Substitutions in a nanobody directed at a RelE/ParE family toxin

The surface covered by the nanobody consisted mainly of beta strands and an adjoining acidic loop on its target, a type II toxin-antitoxin system RelE/ParE family toxin from Sphingobacteriaceae. All structures and changes in binding described here came from computation, and none was measured.

The target sequence was: MELKIKYSRIAFRDLKDIYQFISRDSVRYAKKEIDDIRYAIKKLRLHPYRGKVFEYSDDEFTRELVFKNYRIIYDIADNKTIIILTIHHHSRSLGRNSAIDI

The starting nanobody sequence was: QVQLQESGGGLVQAGGSLRLSCAASGSSISNDRAGWYRQAPGKEREFVAAINAGGSTNYADSVKGRFTISRDNAKNTVYLQMNSLKPEDTAVYYCAVKGPDAIGKDYWGQGTQVTVSS

Predicted structure:
Amino acid sequence: MELKIKYSRIAFRDLKDIYQFISRDSVRYAKKEIDDIRYAIKKLRLHPYRGKVFEYSDDEFTRELVFKNYRIIYDIADNKTIIILTIHHHSRSLGRNSAIDI
Amino acid sequence: QVQLQESGGGLVQAGGSLRLSCAASGSSISNDRAGWYRQAPGKEREFVAAINAGGSTNYADSVKGRFTISRDNAKNTVYLQMNSLKPEDTAVYYCAVKGPDAIGKDYWGQGTQVTVSS
Repeated sequence: MELKIKYSRIAFRDLKDIYQFISRDSVRYAKKEIDDIRYAIKKLRLHPYRGKVFEYSDDEFTRELVFKNYRIIYDIADNKTIIILTIHHHSRSLGRNSAIDI
Repeated sequence: QVQLQESGGGLVQAGGSLRLSCAASGSSISNDRAGWYRQAPGKEREFVAAINAGGSTNYADSVKGRFTISRDNAKNTVYLQMNSLKPEDTAVYYCAVKGPDAIGKDYWGQGTQVTVSS
């Protein structure tokens, strides 16, 4: 049984920010990058515990998935639902042109 | 607003059992994760057990196999069954209803004393 993915308000904002930053240079590449991130997240529907326990999680339900230069922090809310909490560019600003450094 | 009230603490001999209860009022907690934490004198509060809304559980290594967290959503209550108690389990036990780390809000009970004599 696949879990449902929900995005927090913060995670929606993070995706929008990533899209807007990259789209200044290429709308096509921005769309592909967002699609790739969302696909990596969708795989959690079958494997919710694949991400490691988030370092500051006391109860081990908050997880971290690394994809490219992104850290995706998510919560296994119940047997049916994963909540994507935030999507961070790995310790770098979006201005480091990771999209250009193919 | 959620208010939490623990009960079931007390004095027990090593090897004995206790069941702690955490009754929630003000709002339903059926869609929330809940947990038990404990604090011994002179030590930091530590994680004991957690249960998410779907019933999945996690335990600290020190209590695995001895403690069981459960919930009864009809009674808006969370339980901690403590078996094979040891003197090192002596602490004030706190119930918490916790949101996700980045966006959740935490509610805590006042605590209940558990004392395990040798």

Residues were numbered sequentially along each chain, without an antibody numbering scheme. In the starting model, the binder's R33 in CDR1 formed salt bridges with target D59 and D75, while its framework residues Y37 and F47 rested against target D58. CDR2 lay across target F61 and the strand carrying I76 and A77, and K98 in CDR3 paired with target D58. Each trial altered the template, meaning the best design so far, and was compared with it.

The first trial made N52D in CDR2, where the asparagine lay against target F61, A77 and D78 and hydrogen-bonded to the backbone of I76. The variant was predicted to bind less tightly than the template. No reliable binding pose emerged. Aspartate lacks the amide hydrogen-bond donor and brings negative charge to an acidic surface, and either could have been responsible.

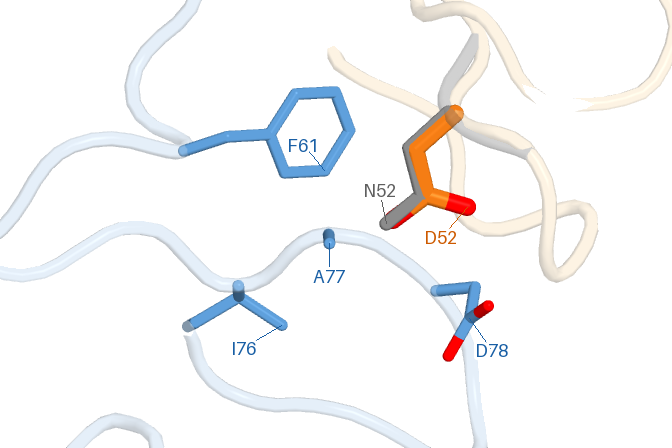
N52D overlaid on the template's pose near target F61, I76, A77 and D78, with the old side chain gray, the new one orange and target residues blue. Here and below, any dashes link polar atoms that lie close in one sampled model; a bond that most other predictions lack is treated as absent in the text.

The next trial combined A50V, I51L and N52K in CDR2. A50 sat against target D59 and F61, I51 only grazed F61, and N52 held the I76 backbone. Together they yielded a binder expected to grip less firmly, and its position on the target was uncertain. Lysine suited the local charge but may have been too long to replace the amide, although its effect was not isolated.

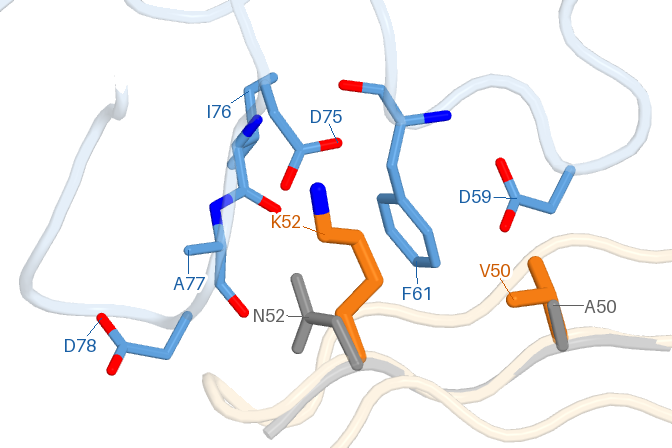
N52K and A50V overlaid on the template's pose, with target D59, F61, D75 and I76.

A34L changed a CDR1 alanine that had no lasting contact with the target. Introducing it lowered predicted binding and left the complex poorly defined. The contacts offered no explanation.

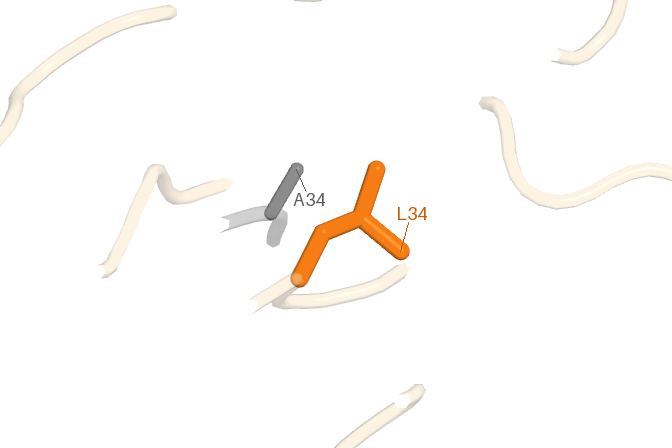
A34L, with no target residue close enough to be drawn.

N52G, A53S and G54R were tried together in CDR2. Beside N52 and its bond to target I76, A53 made a backbone-to-backbone hydrogen bond with target A77, and G54 brushed A77, D78 and N79. This variant was computed to bind less tightly and could not be placed with confidence. Removing the asparagine side chain and altering the neighbouring turn were both plausible causes.

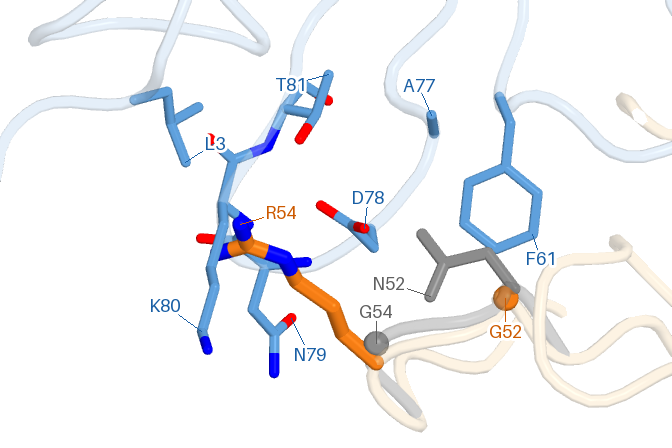
G54R and N52G overlaid on the template's pose, with target F61, A77, D78 and N79.

G54Q altered only the glycine that skirted target A77, D78 and N79. It yielded a binder with a weaker predicted grip and no dependable pose. Glycine can adopt backbone angles that strain other residues, and the CDR2 turn may have relied on this freedom.

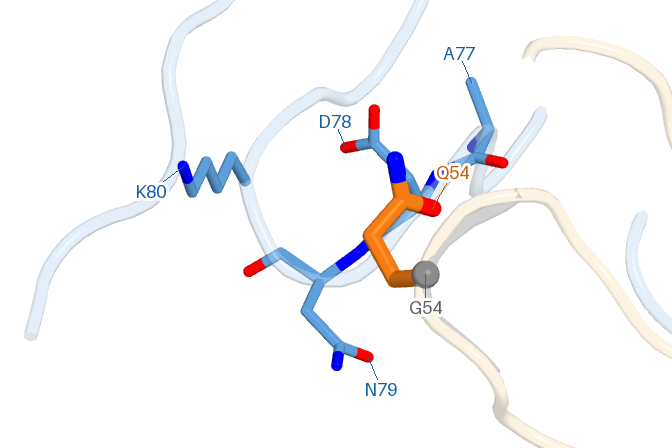
G54Q overlaid on the template's pose, with target A77, D78 and N79.

A50V was then tested alone, at the alanine lying against target D59 and F61. Introducing it reduced computed binding, and the model did not settle on an arrangement. The space between CDR2 and the acidic loop probably admitted a methyl group more readily than a branched side chain.

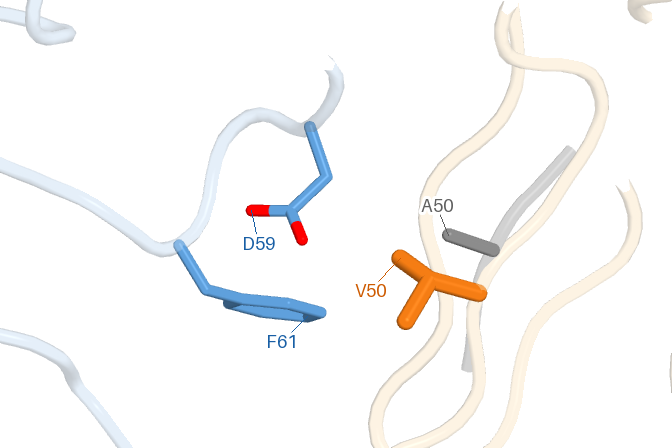
A50V with target D59 and F61.

Another CDR2 trial joined N52I, S56N and T57L. N52 supplied the bond to target I76, whereas S56 lightly touched target Y49, F61 and N79, and T57 just reached F61. The variant was expected to bind less tightly than the template, and its pose was unresolved. Isoleucine cannot hydrogen-bond through its side chain, which may have mattered, though the other substitutions could have contributed.

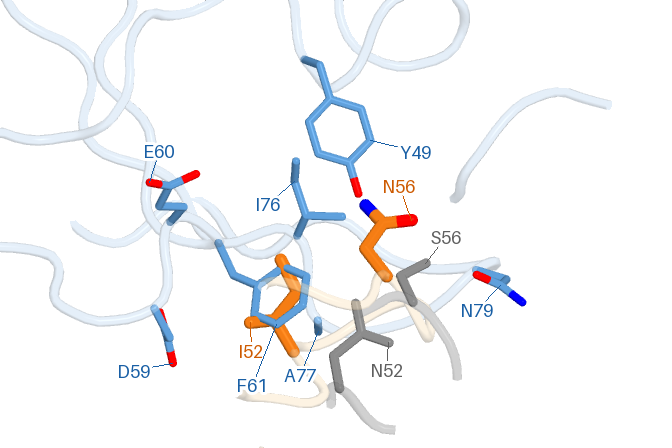
N52I and S56N overlaid on the template's pose, with target Y49, F61, I76 and N79.

G54T placed a small, branched residue at the glycine bordering target A77, D78 and N79. The resulting binder was modelled to grip less firmly, with no trustworthy placement. Since threonine and glutamine differ in shape, the shared loss of glycine seemed the likelier cause.

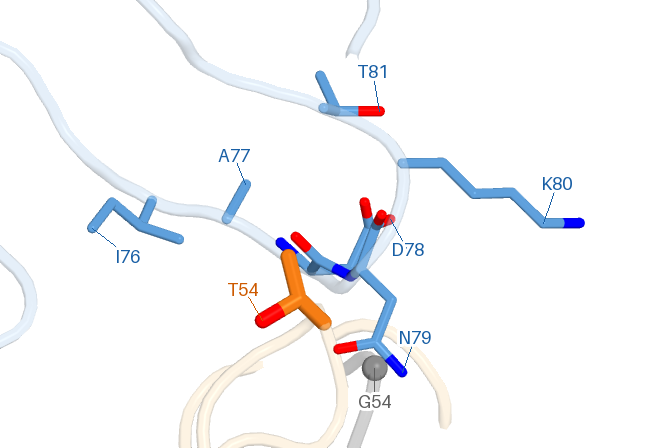
G54T overlaid on the template's pose, with target A77, D78 and N79.

A50L, I51F and N52R enlarged consecutive CDR2 residues that all met target F61, with A50 also touching D59 and N52 bonding to I76. Introducing them lowered predicted binding, and no convincing complex was obtained. The added bulk may have kept CDR2 from lying close to the target.

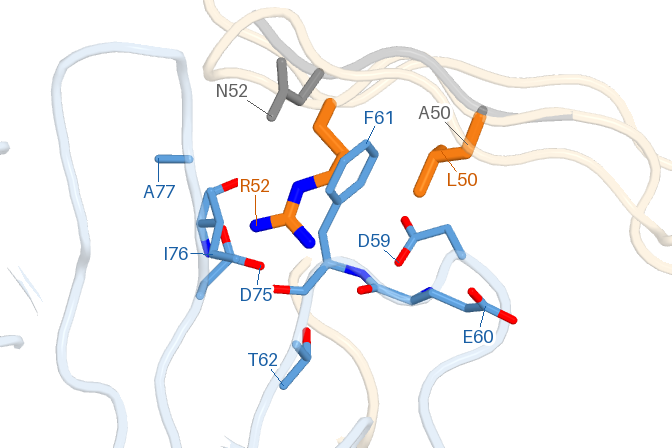
N52R and A50L overlaid on the template's pose, with target D59, F61, D75 and I76.

T57F put an aromatic ring in CDR2 where threonine had only glanced target F61. The variant was predicted to bind less tightly, and its orientation remained in doubt. Nothing indicated a useful pairing of the rings, and the slight original contact did not explain the loss.

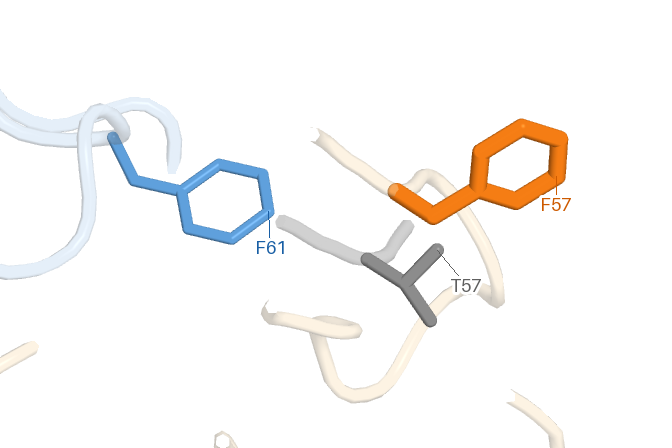
T57F with target F61.

N58S in CDR2 was combined with G99E and K105Y in CDR3. N58 hydrogen-bonded to the backbone of target D59 and leaned on F61, while G99 and K105 made no persistent contact. These substitutions yielded a binder predicted to grip far more firmly, and it became the template. S58 nestled against target D59, E60 and F61 and bonded to the E60 backbone. Y105 hydrogen-bonded to target D59, and E99 stayed out of steady contact. Elsewhere in the binder, Y37 gained a hydrogen bond to target D58, K98 moved its salt bridge from target D58 to D75, and D101 reached target S8. The shorter serine may have let the acidic loop seat more closely, but no substitution could be credited individually.

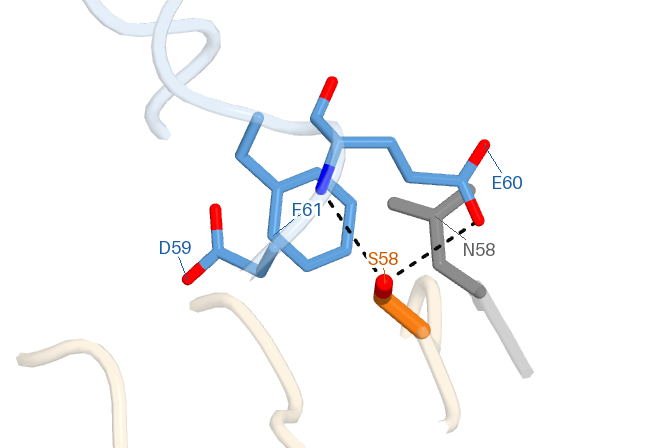
N58S with target D59, E60 and F61.

A34L was next paired with I103M in CDR3. A34 had no regular target contact, and I103 only skimmed target L85. Introducing the pair raised predicted binding, and both were carried forward. M103 lay against target L85 and T86, while L34 remained off the interface. The flexible methionine probably reached this partly hydrophobic strand more easily than isoleucine. A34L had been unfavorable alone, but on a different template, so its role here was unresolved.

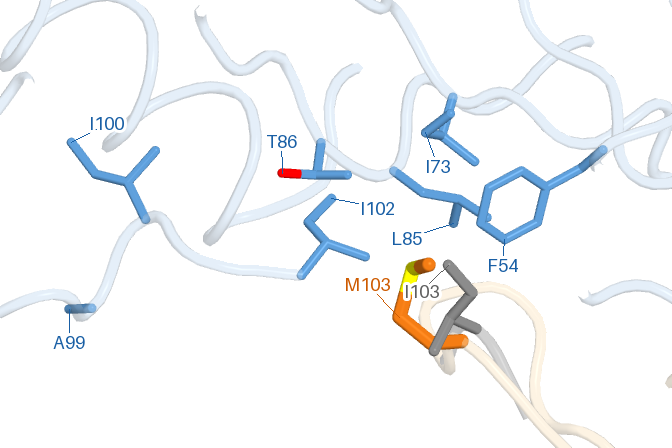
I103M with target F54, I73, L85 and T86.

D101E lengthened a CDR3 side chain that rested on target S8. The variant was computed to bind more tightly and became the template. E101 kept that contact and added a hydrogen bond to the backbone of target R9. With the charge unchanged, the extra reach was the likely benefit.

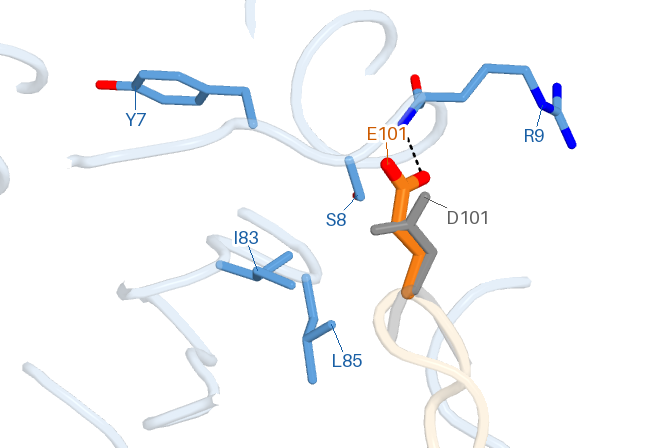
D101E with target Y7, S8 and R9.

G54L set a hydrophobic side chain at the glycine that lightly met target A77, D78 and N79. It yielded a binder expected to grip far less firmly. L54 pressed against target D78, but the binder's N52 lost both its bond to I76 and its contact with A77. Binder Y37 exchanged its hydrogen bond to target D58 for one to the S57 backbone, and M103 picked up target I73. The side chain appeared to dislodge CDR2 from the strand, consistent with a turn that needed glycine.

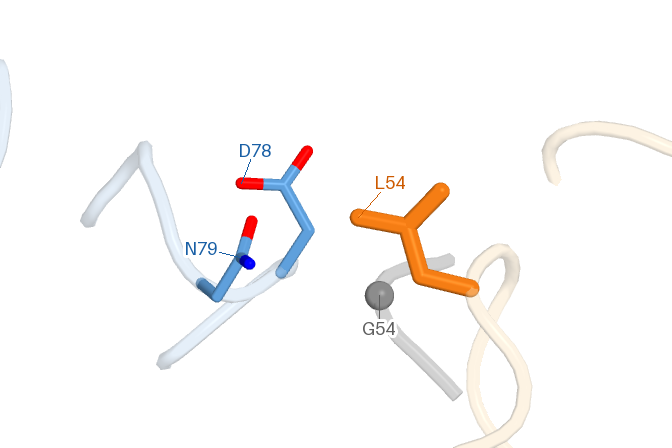
G54L with target D78 and N79.

T57G in CDR2 was tried with E101Y and Y105F in CDR3. T57 grazed target F61, E101 touched S8 and bonded to the R9 backbone, and Y105 bonded to D59. Introducing the set increased modelled binding, and it was adopted as the template. Y101 lay against target S8 and I83, G57 brushed E60 and F61, and F105 only just reached D59. The hydrogen bonds from positions 101 and 105 were thus dispensable in this combination. The ring at 101 may have compensated by extending to the hydrophobic I83, although it was not tested alone.

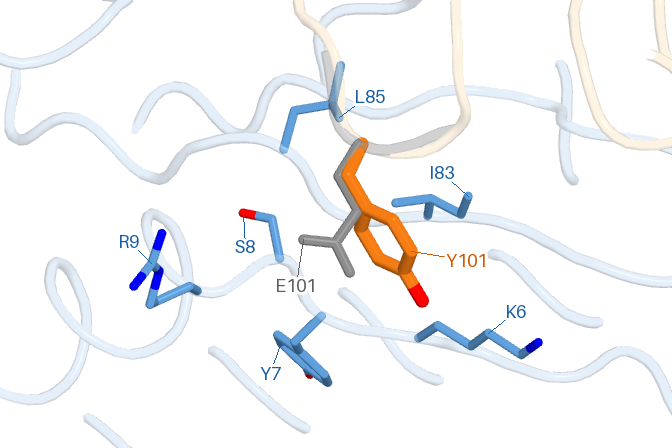
E101Y with target K6, S8, I83 and L85.

S58M, K98P and Y101W were made together. S58 fitted against the acidic loop and bonded to target E60, K98 paired with target D75, and Y101 covered target S8 and I83. The variant was predicted to bind far less tightly, and no credible pose was found. Methionine removed a hydroxyl, proline removed a positive charge and constrained CDR3, and tryptophan demanded more room, so any of them might have been responsible.

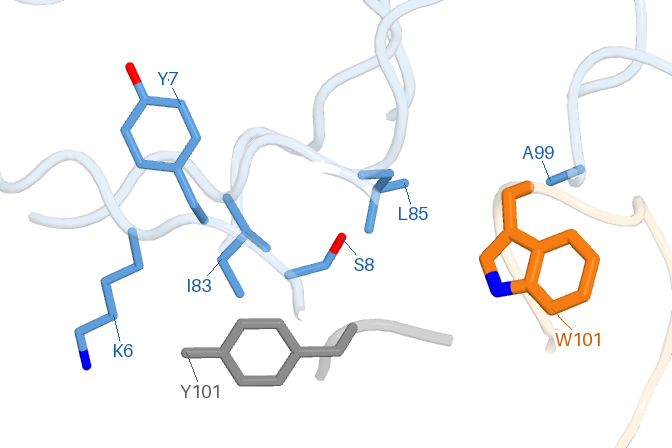
Y101W overlaid on the template's pose, with target K6, S8, I83 and L85.

A53P and G54S altered the CDR2 turn, where A53 shared a backbone hydrogen bond with target A77 and G54 passed close to A77, D78 and N79. They yielded a binder with a much weaker predicted grip. P53 touched target D78 and S54 touched N79, but the backbone bond to A77 was gone. The binder's N52 also lost contact with A77, its A50 left D59, and its R33 traded a hydrogen bond to T62 for one to the I76 backbone. Proline has no backbone amide hydrogen to donate, which, with the loss of glycine, probably disturbed the pairing with the strand.

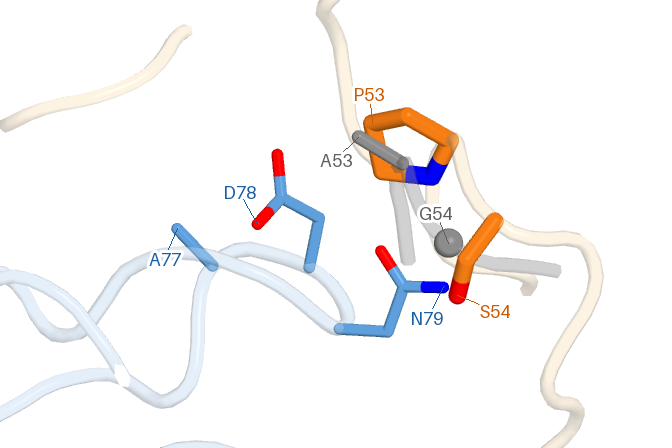
G54S and A53P with target A77, D78 and N79.

The best design overall was the template obtained with T57G, E101Y and Y105F. It differed from the start by A34L, T57G, N58S, G99E, D101Y, I103M and K105F, had a confidently modelled interface, and was predicted to bind far more tightly.

Its sequence was: QVQLQESGGGLVQAGGSLRLSCAASGSSISNDRLGWYRQAPGKEREFVAAINAGGSGSYADSVKGRFTISRDNAKNTVYLQMNSLKPEDTAVYYCAVKEPYAMGFDYWGQGTQVTVSS

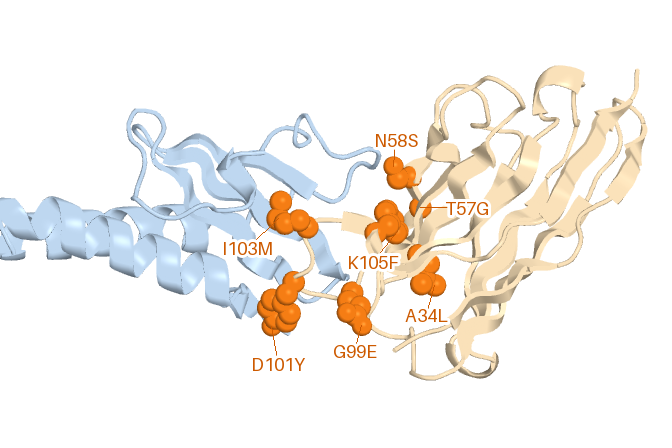
The final complex, with the target pale blue, the binder pale orange and side chains that differ from the start shown as orange spheres.

Taken together, the predictions favored a binder that met the target's acidic residues with positive and polar groups: R33 against D59 and D75, K98 against D75, and Y37 against D58, with F47 covering the same loop. In CDR2 they favored a compact fit around target F61, with alanine at 50, an asparagine at 52 bonding to the I76 backbone, an alanine at 53 pairing with A77, and glycine at 54. A small hydroxyl at 58 and larger, partly hydrophobic side chains at 101 and 103, facing target I83 and L85, were also favored, though these arrived alongside other substitutions. The changes to avoid, on these predictions, were added bulk at binder positions 50 and 57, replacement of N52, any side chain at 54, and probably proline at 53 or 98.